# Changing a nanobody against a DUF2057 domain-containing protein

The target, a DUF2057 domain-containing protein from Gammaproteobacteria: MKKLGMLLLSLVAFGASAAENLQLDLNLYLNNQLVKTHVVKTEEDKTQTVTADDILKFDVTPTLDEQIVTLTSALYKFENGSYNKFQEPKLMVNLNEPATIEVGTEGVEVYRIEITASKI

The starting nanobody: EVQLVESGGGLVQPGGSLRLSCTASGMDVTKYVTGWYRQAPGNQRELAATISSSGSTEYADSVKGRFTISRDKNTVYLQMNSLKPEDTAVYYCHLILFLPGGLRIHYWGQGTQVTVSS

In silico complex, binder last:
């Protein structure tokens, strides 16, 4: 009986430890004011969603190749009671180096996303 | 793939000169806004020089007349003359990628140390 339980635990532990190998640190800004901070541990090719309520929604999917992370993302602006996609940034960044996505017009409305991806 | 690699930093005496280089592999830097920022210990990162895609330049007041930004197809340069101790900082290459819909992506190099001291 205990031999079967040990086998099941080994399979679960192996799968779980292989999945989460990245950390994303995100800061979301509106007009230079921080509106959301998010830190998440994730795996490659899994979309993470960060929402600053009634302001902005950001989807990001990381893909790692050695030291380069490709961030495939979508930005949604809160307008007329819903989140509407208005940008789909895709960028390649080095691990542990911050990247900045900016959209909008200075003095009117500027959204800014700061992202750092690290390996855990 | 955008990768910015700085070089040319070092130790120099006051009044000396250094030339920084920033190589952007696989891209034509003349099509983008590029520049150099610097950060002294305990300070925020600040602009030193920029050059637009049209070739227009802008300098911080503290470096005007002493620093010159220039570029070729894949490299951005900062010629620093008449260096002063207050120019001591880590210098970062900066590139702005402008995309449709008003999207801007900022890329930074890892930095090169410039130390001006007697």
């Amino acid at each position: 009986m205990k031999k079967l339980g040990m086998l099941l635990l080994s399979l679960v532990a192996f799968g779980a430890s292989a999945a989460e190998n990245l950390q994303l640190d995100l800061n979301l800004y509106l007009n230079n004011q921080l509106v959301k901070t998010h830190v998440v541990k994730t795996e490659e090719d899994k979309t993470q969603t960060v929402t600053a309520d009634d302001i902005l929604k950001f989807d990001v999917t990381p893909t790692l190749d050695e030291q380069i992370v490709t961030l495939t993302s979508a930005l949604y602006k809160f307008e007329n009671g819903s989140y509407n996609k208005f940008q789909e940034p895709k960028l390649m960044v080095n691990l542990n180096e911050p990247a900045t996505i900016e959209v909008g017009t200075e003095g009117v409305e500027v959204y800014r996303i700061e992202i750092t991806a690290s390996k855990i | 793939e955008v990768q910015l690699v700085e070089s040319g930093g070092g130790l120099v005496q006051p009044g000396g000169s250094l030339r920084l280089s920033c190589t952007a592999s696989g891209m034509d830097v003349t099509k983008y806004v590029t520049g150099w920022y610097r950060q002294a210990p305990g300070n925020q990162r600040e602009l030193a020089a920029t050059i637009s895609s049209s070739g227009s330049t802008e300098y911080a007041d503290s470096v005007k007349g002493r620093f010159t930004i220039s570029r070729d197809k894949n490299t951005v340069y900062l010629q620093m003359n008449s260096l002063k101790p207050e120019d001591t900082a880590v210098y970062y290459c900066h590139l702005i990628l402008f995309l449709p819909g008003g999207l801007r992506i900022h890329y930074w190099g890892q930095g090169t140390q410039v130390t001006v001291s007697s």

Residues are numbered sequentially along each chain, not by an antibody scheme. The binder's CDR3 loop lies along a target strand, where binder R104 and H106 pair backbone to backbone with target E102 and T100. Binder L103 and I105 rest against a neighboring stretch containing target Q87, P89 and L91.

All structures and changes in binding described here are computed, not measured. Each design is made from, and compared with, the best so far: the incumbent.

## G101L and Y107L

In CDR3, binder G101 makes a backbone hydrogen bond to target Q87, while binder Y107 only grazes target L91 and M92. For the G101L/Y107L variant, predicted affinity declines. No reliable binding arrangement emerges, so the contacts cannot show which change is responsible. The starting design remains the incumbent.

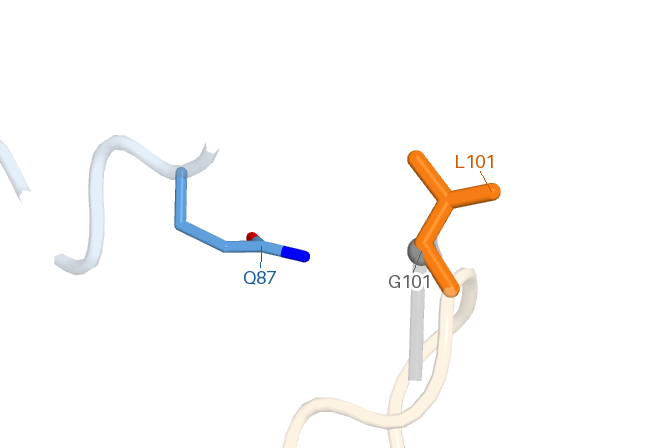
G101L near target Q87, with the old side chain in gray, the new one in orange and target residues in blue. These views use one predicted model apiece and draw its polar contacts as dashes; the text follows the consensus of the predictions, so the two can differ.

## G101I

Binder G101, whose backbone bonds to target Q87, now changes alone. With G101I in place, the binder is predicted to fall far short of the incumbent. Again its placement is uncertain. Glycine allows backbone angles that isoleucine and leucine disfavor, and the loop may need them to turn here.

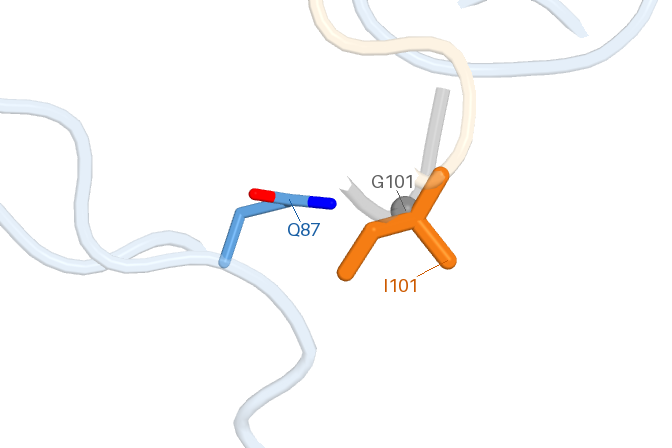
G101I near target Q87.

## G102N and I105L

In CDR3, binder G102 skims target E102, V103 and G104, and binder I105 rests on target L91. Through G102N and I105L, predicted affinity rises, and both changes are kept.

Binder N102 lies against target G104, pairs with its backbone and hydrogen-bonds to target T105. Binder L105 reaches target I101 as well as L91. Either the added polar anchoring or the fuller hydrophobic contact could account for the gain.

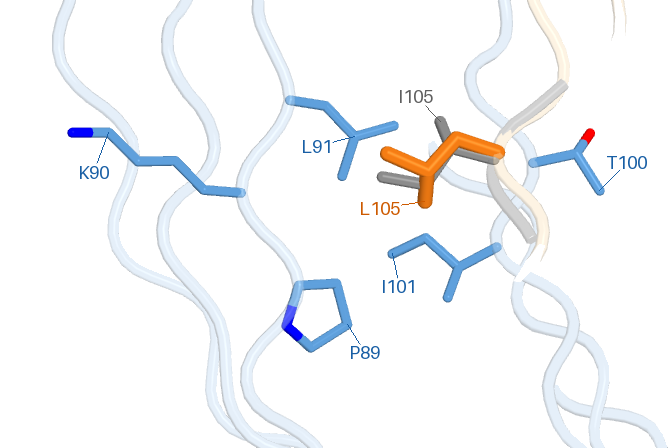
I105L among target P89, L91 and I101.

## N102S and H106T

Binder N102 engages target G104 and T105. Binder H106 lies against target T100 and E102, hydrogen-bonding to the latter. Where N102S and H106T are made, modelled affinity slips, and neither is kept.

Both positions retain their backbone pairing, but the contacts with target T105 and E102 disappear, as does binder P100's bond to target Q87. The smaller side chains probably lack the reach.

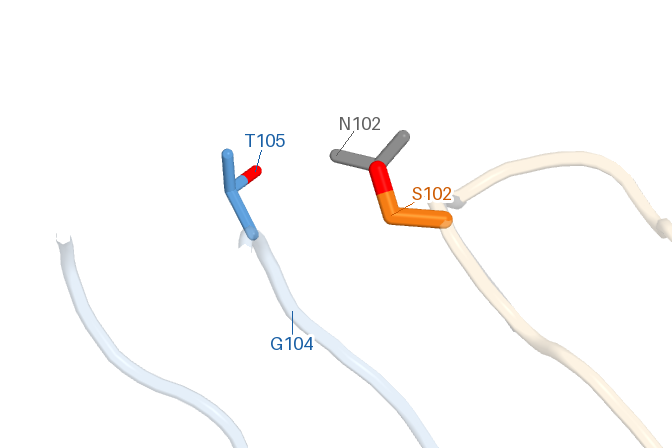
N102S beside target G104 and T105.

## T34M and H106K

Binder T34, in CDR1, has no stable target contact, whereas binder H106 touches target T100 and E102. The T34M/H106K variant's affinity is estimated to be higher than the incumbent's, and it takes over.

Binder K106 keeps the pairing with target T100 and forms a salt bridge with target E102, while binder M34 stays off the interface. In the framework, binder R45 gains a salt bridge to target E97 and W108 a backbone bond to target N94, though binder L103 leaves target P89. Lysine plausibly suits its acidic neighbor, but methionine may contribute indirectly.

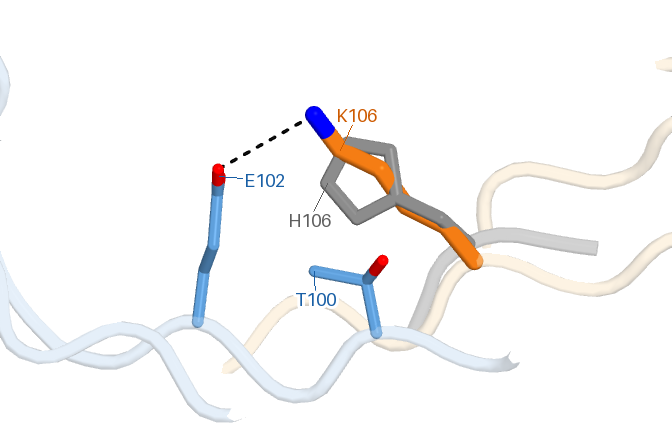
H106K beside target T100 and E102.

## D28H and I96K

Neither binder D28 in CDR1 nor I96 in CDR3 touches the target consistently. For the D28H/I96K variant, computed affinity improves, and both changes carry forward.

The new residues make no lasting contact either, although binder L103 regains target P89 and binder Y107 meets target A99. The effect may come through loop shape or a more positive charge; the contacts do not settle it.

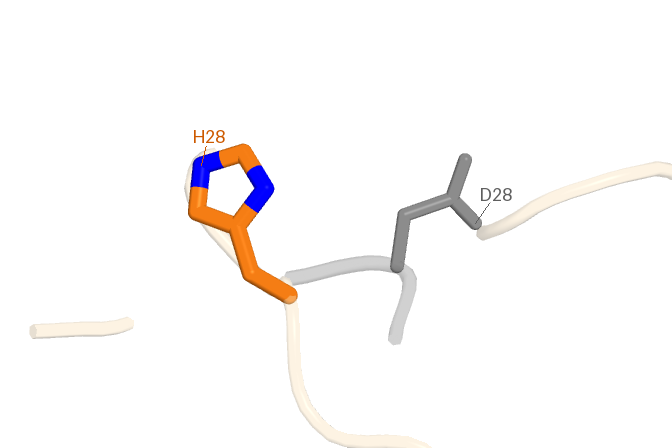
D28H, with no target residue close enough to draw.

## V29G

Binder V29, in CDR1, also lacks a stable target contact. With V29G in place, the binder is predicted to underperform the incumbent by a wide margin.

Glycine stays clear of the target too, yet binder R45 and Y92 lose target E97, and binder W108 loses target N94. Binder Q110 picks up that glutamate instead. Valine may support the nanobody's own structure, so removing it could disturb distant contacts.

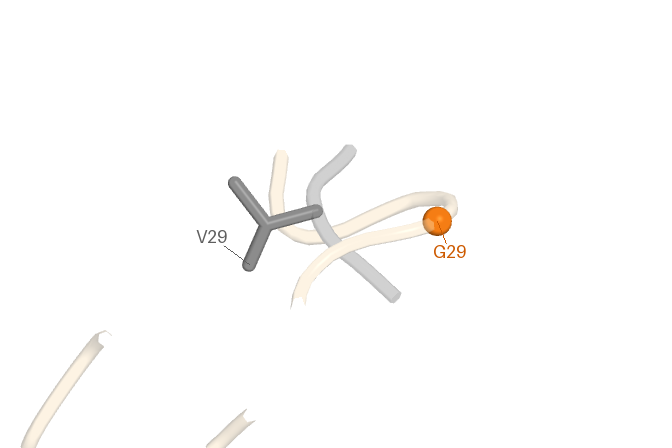
V29G, with the old binder laid onto the new pose and no target residue close enough to draw.

## R104Y and K106S

Binder R104 and K106 both form salt bridges to target E102 and pair with the target strand. Through R104Y and K106S, predicted affinity falls sharply.

The binder shifts: its Y104 now pairs with target G104, and its S106 with target E102. New bonds form from binder V2 and K96, but hold on target Q87 and E97 weakens. Removing both positive charges may let the loop slide along the strand.

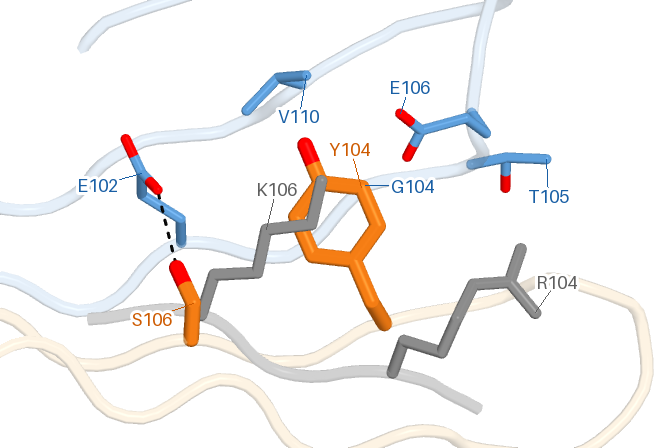
R104Y and K106S near target E102, G104 and E106, with the old binder laid onto the new pose.

## N102G and L105I

Binder N102 bonds to target G104 and T105, and binder L105 contacts target L91 and I101. Where both revert to their starting residues, modelled affinity drops steeply.

Glycine makes only glancing contact, isoleucine no longer reaches target I101, and binder R45 and Y92 lose target E97. This supports the value of the earlier pair of changes without separating them.

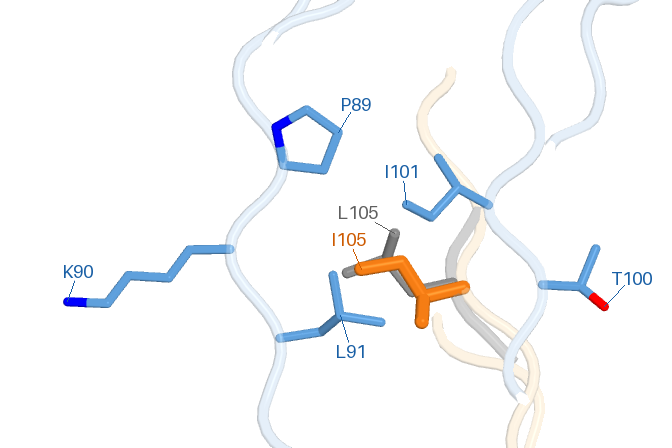
L105I among target P89, L91 and I101.

## N102G and K106H

Binder N102 hydrogen-bonds to target T105, and binder K106 forms a salt bridge with target E102. The N102G/K106H variant's affinity is estimated to be far lower than the incumbent's.

Both positions keep their backbone pairing, but the bond to target T105 goes, and histidine offers target E102 a hydrogen bond in place of the salt bridge. Binder W108 also leaves target E97 and P98. Backbone pairing alone seems insufficient.

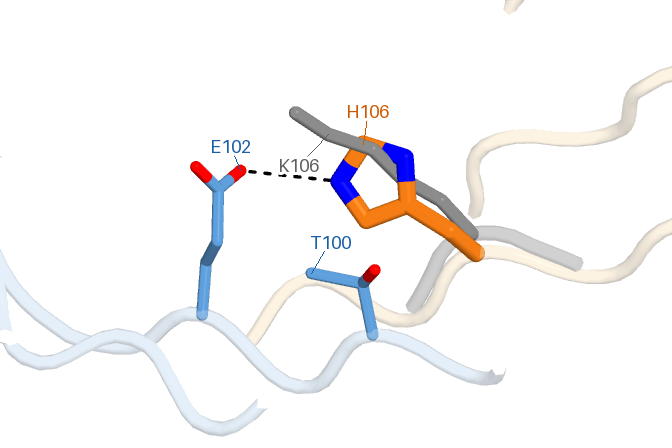
K106H beside target T100 and E102.

## Y107W

In the incumbent, binder Y107 rests against target V93 and A99. For the Y107W variant, predicted affinity improves, making it the new incumbent.

Tryptophan keeps both contacts and adds a hydrogen bond to the backbone of target M92. Its broad ring carries an NH donor, which likely suits a nonpolar patch edged by exposed backbone. The gain comes despite binder K106 losing its salt bridge.

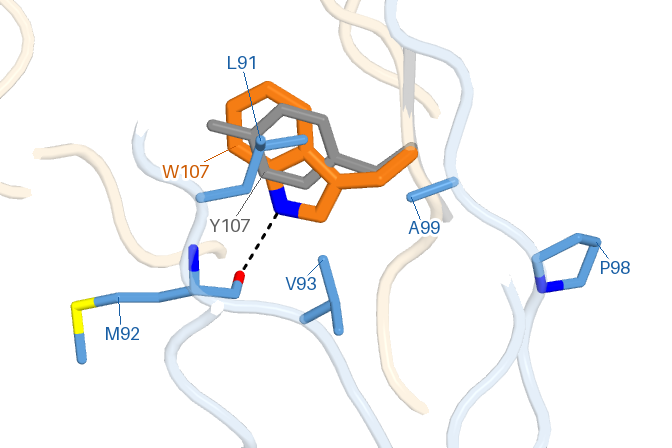
Y107W beside target M92, V93 and A99.

## L103Y and L105D

Binder L103 lies on target Q87 and P89, and binder L105 on target L91 and I101. With L103Y and L105D in place, the binder is expected to trail the incumbent badly.

It adopts a different pose, with binder Y103 pairing with target T100 and E102, and binder D105 with target E102 and G104. Burying aspartate in leucine's hydrophobic seat would be costly, which may drive the move, although tyrosine's bulk could also contribute.

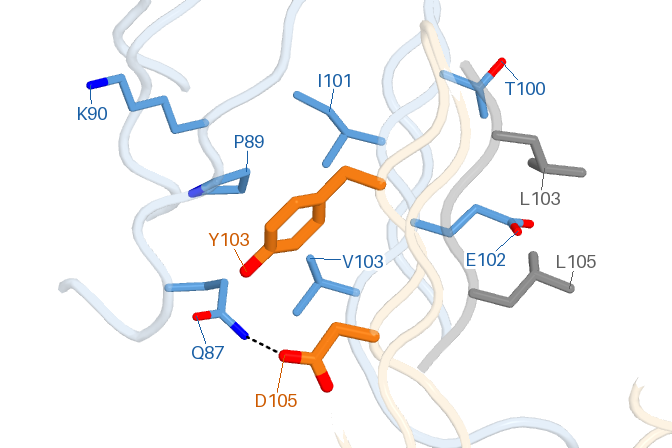
L103Y and L105D near target Q87, P89, I101 and E102, with the old binder laid onto the new pose.

## N102G and W107Y

Binder N102 engages target G104 and T105, while binder W107 contacts target M92, V93 and A99. Through N102G and W107Y, computed affinity falls a long way.

Glycine keeps only the backbone pairing, and tyrosine just brushes target M92 and V93. Binder K106 recovers its salt bridge, apparently too little to offset weaker anchoring at both ends of the paired segment.

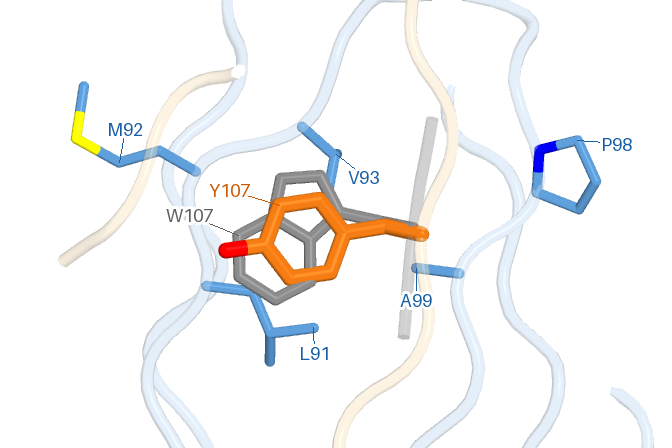
W107Y beside target M92, V93 and A99.

## L103I and R104G

Binder L103 covers target Q87 and P89, and binder R104 bonds to target E102 and G104. Where L103I and R104G are made, predicted affinity plunges.

The binder cannot be placed reliably. Glycine removes arginine's charge and probably loosens the strand, but isoleucine's share of the loss is unknown.

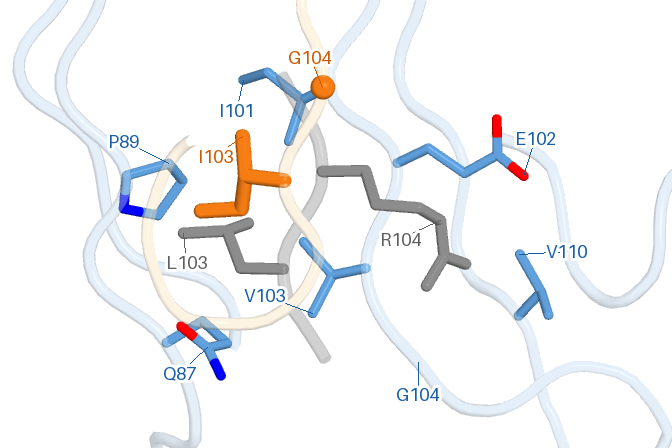
L103I and R104G near target Q87, P89, E102 and G104.

## P100Q and R104F

Binder P100, in CDR3, only lightly touches target Q87, while binder R104 holds target E102. The P100Q/R104F variant's affinity is estimated to be much lower than the incumbent's.

No dependable pose is found. Phenylalanine cannot form a salt bridge, and glutamine lacks proline's backbone restraint; either could matter.

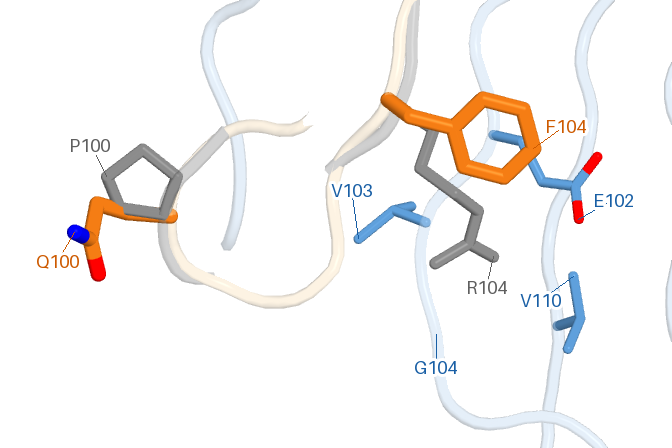
R104F and P100Q, with target E102, V103 and G104 drawn.

## P100M and L103P

Binder P100 grazes target Q87, and binder L103 rests on target Q87 and P89. For the P100M/L103P variant, predicted affinity declines severely.

The binding arrangement is again unresolved. Removing one proline and inserting another may distort the turn leading into the paired strand.

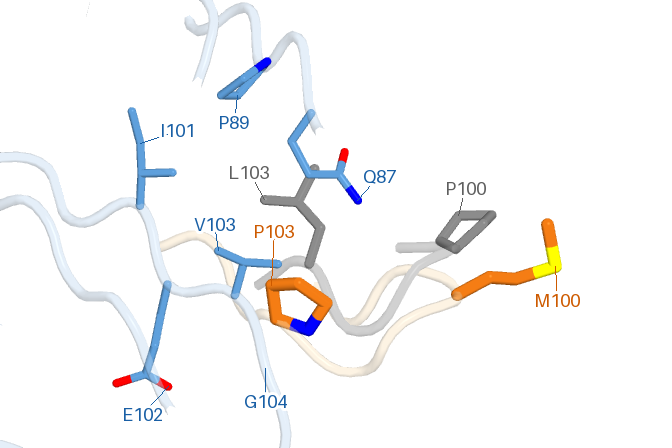
L103P and P100M near target Q87, P89 and I101, with the variant laid onto the earlier design's pose.

## The final design

The best design carries D28H, T34M, I96K, G102N, I105L, H106K and Y107W. Its predicted binding is far better than the starting design's, and its interface is modelled with confidence.

Its sequence: EVQLVESGGGLVQPGGSLRLSCTASGMHVTKYVMGWYRQAPGNQRELAATISSSGSTEYADSVKGRFTISRDKNTVYLQMNSLKPEDTAVYYCHLKLFLPGNLRLKWWGQGTQVTVSS

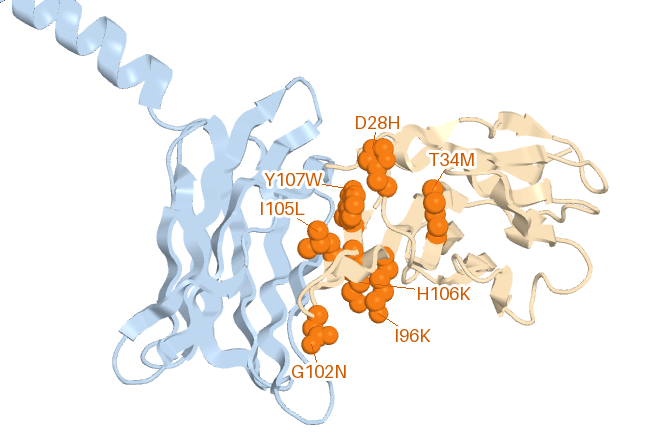
The whole final complex, with the target pale blue, the binder pale orange and side chains that differ from the start as orange spheres.

## What this target wants

The predictions favor a CDR3 that pairs with the target's backbone at T100, E102 and G104. Along it, they favor asparagine at binder 102 to reach target T105, arginine at 104 to meet target E102, and lysine at 106, although its salt bridge does not always persist. Most of these preferences come from paired changes.

Between those polar residues, leucines at binder 103 and 105 cover target P89, L91 and I101. Tryptophan at binder 107, a gain shown on its own, fits target M92, V93 and A99. Framework residues extend the interface, with binder R45, Y92 and W108 gathered around target E97.

The predictions argue against bulk at binder G101 and against trimming V29 to glycine, even though V29 lies off the interface. Designs that replace binder P100, remove R104's charge or put aspartate at 105 also fare poorly, though each carries a second change.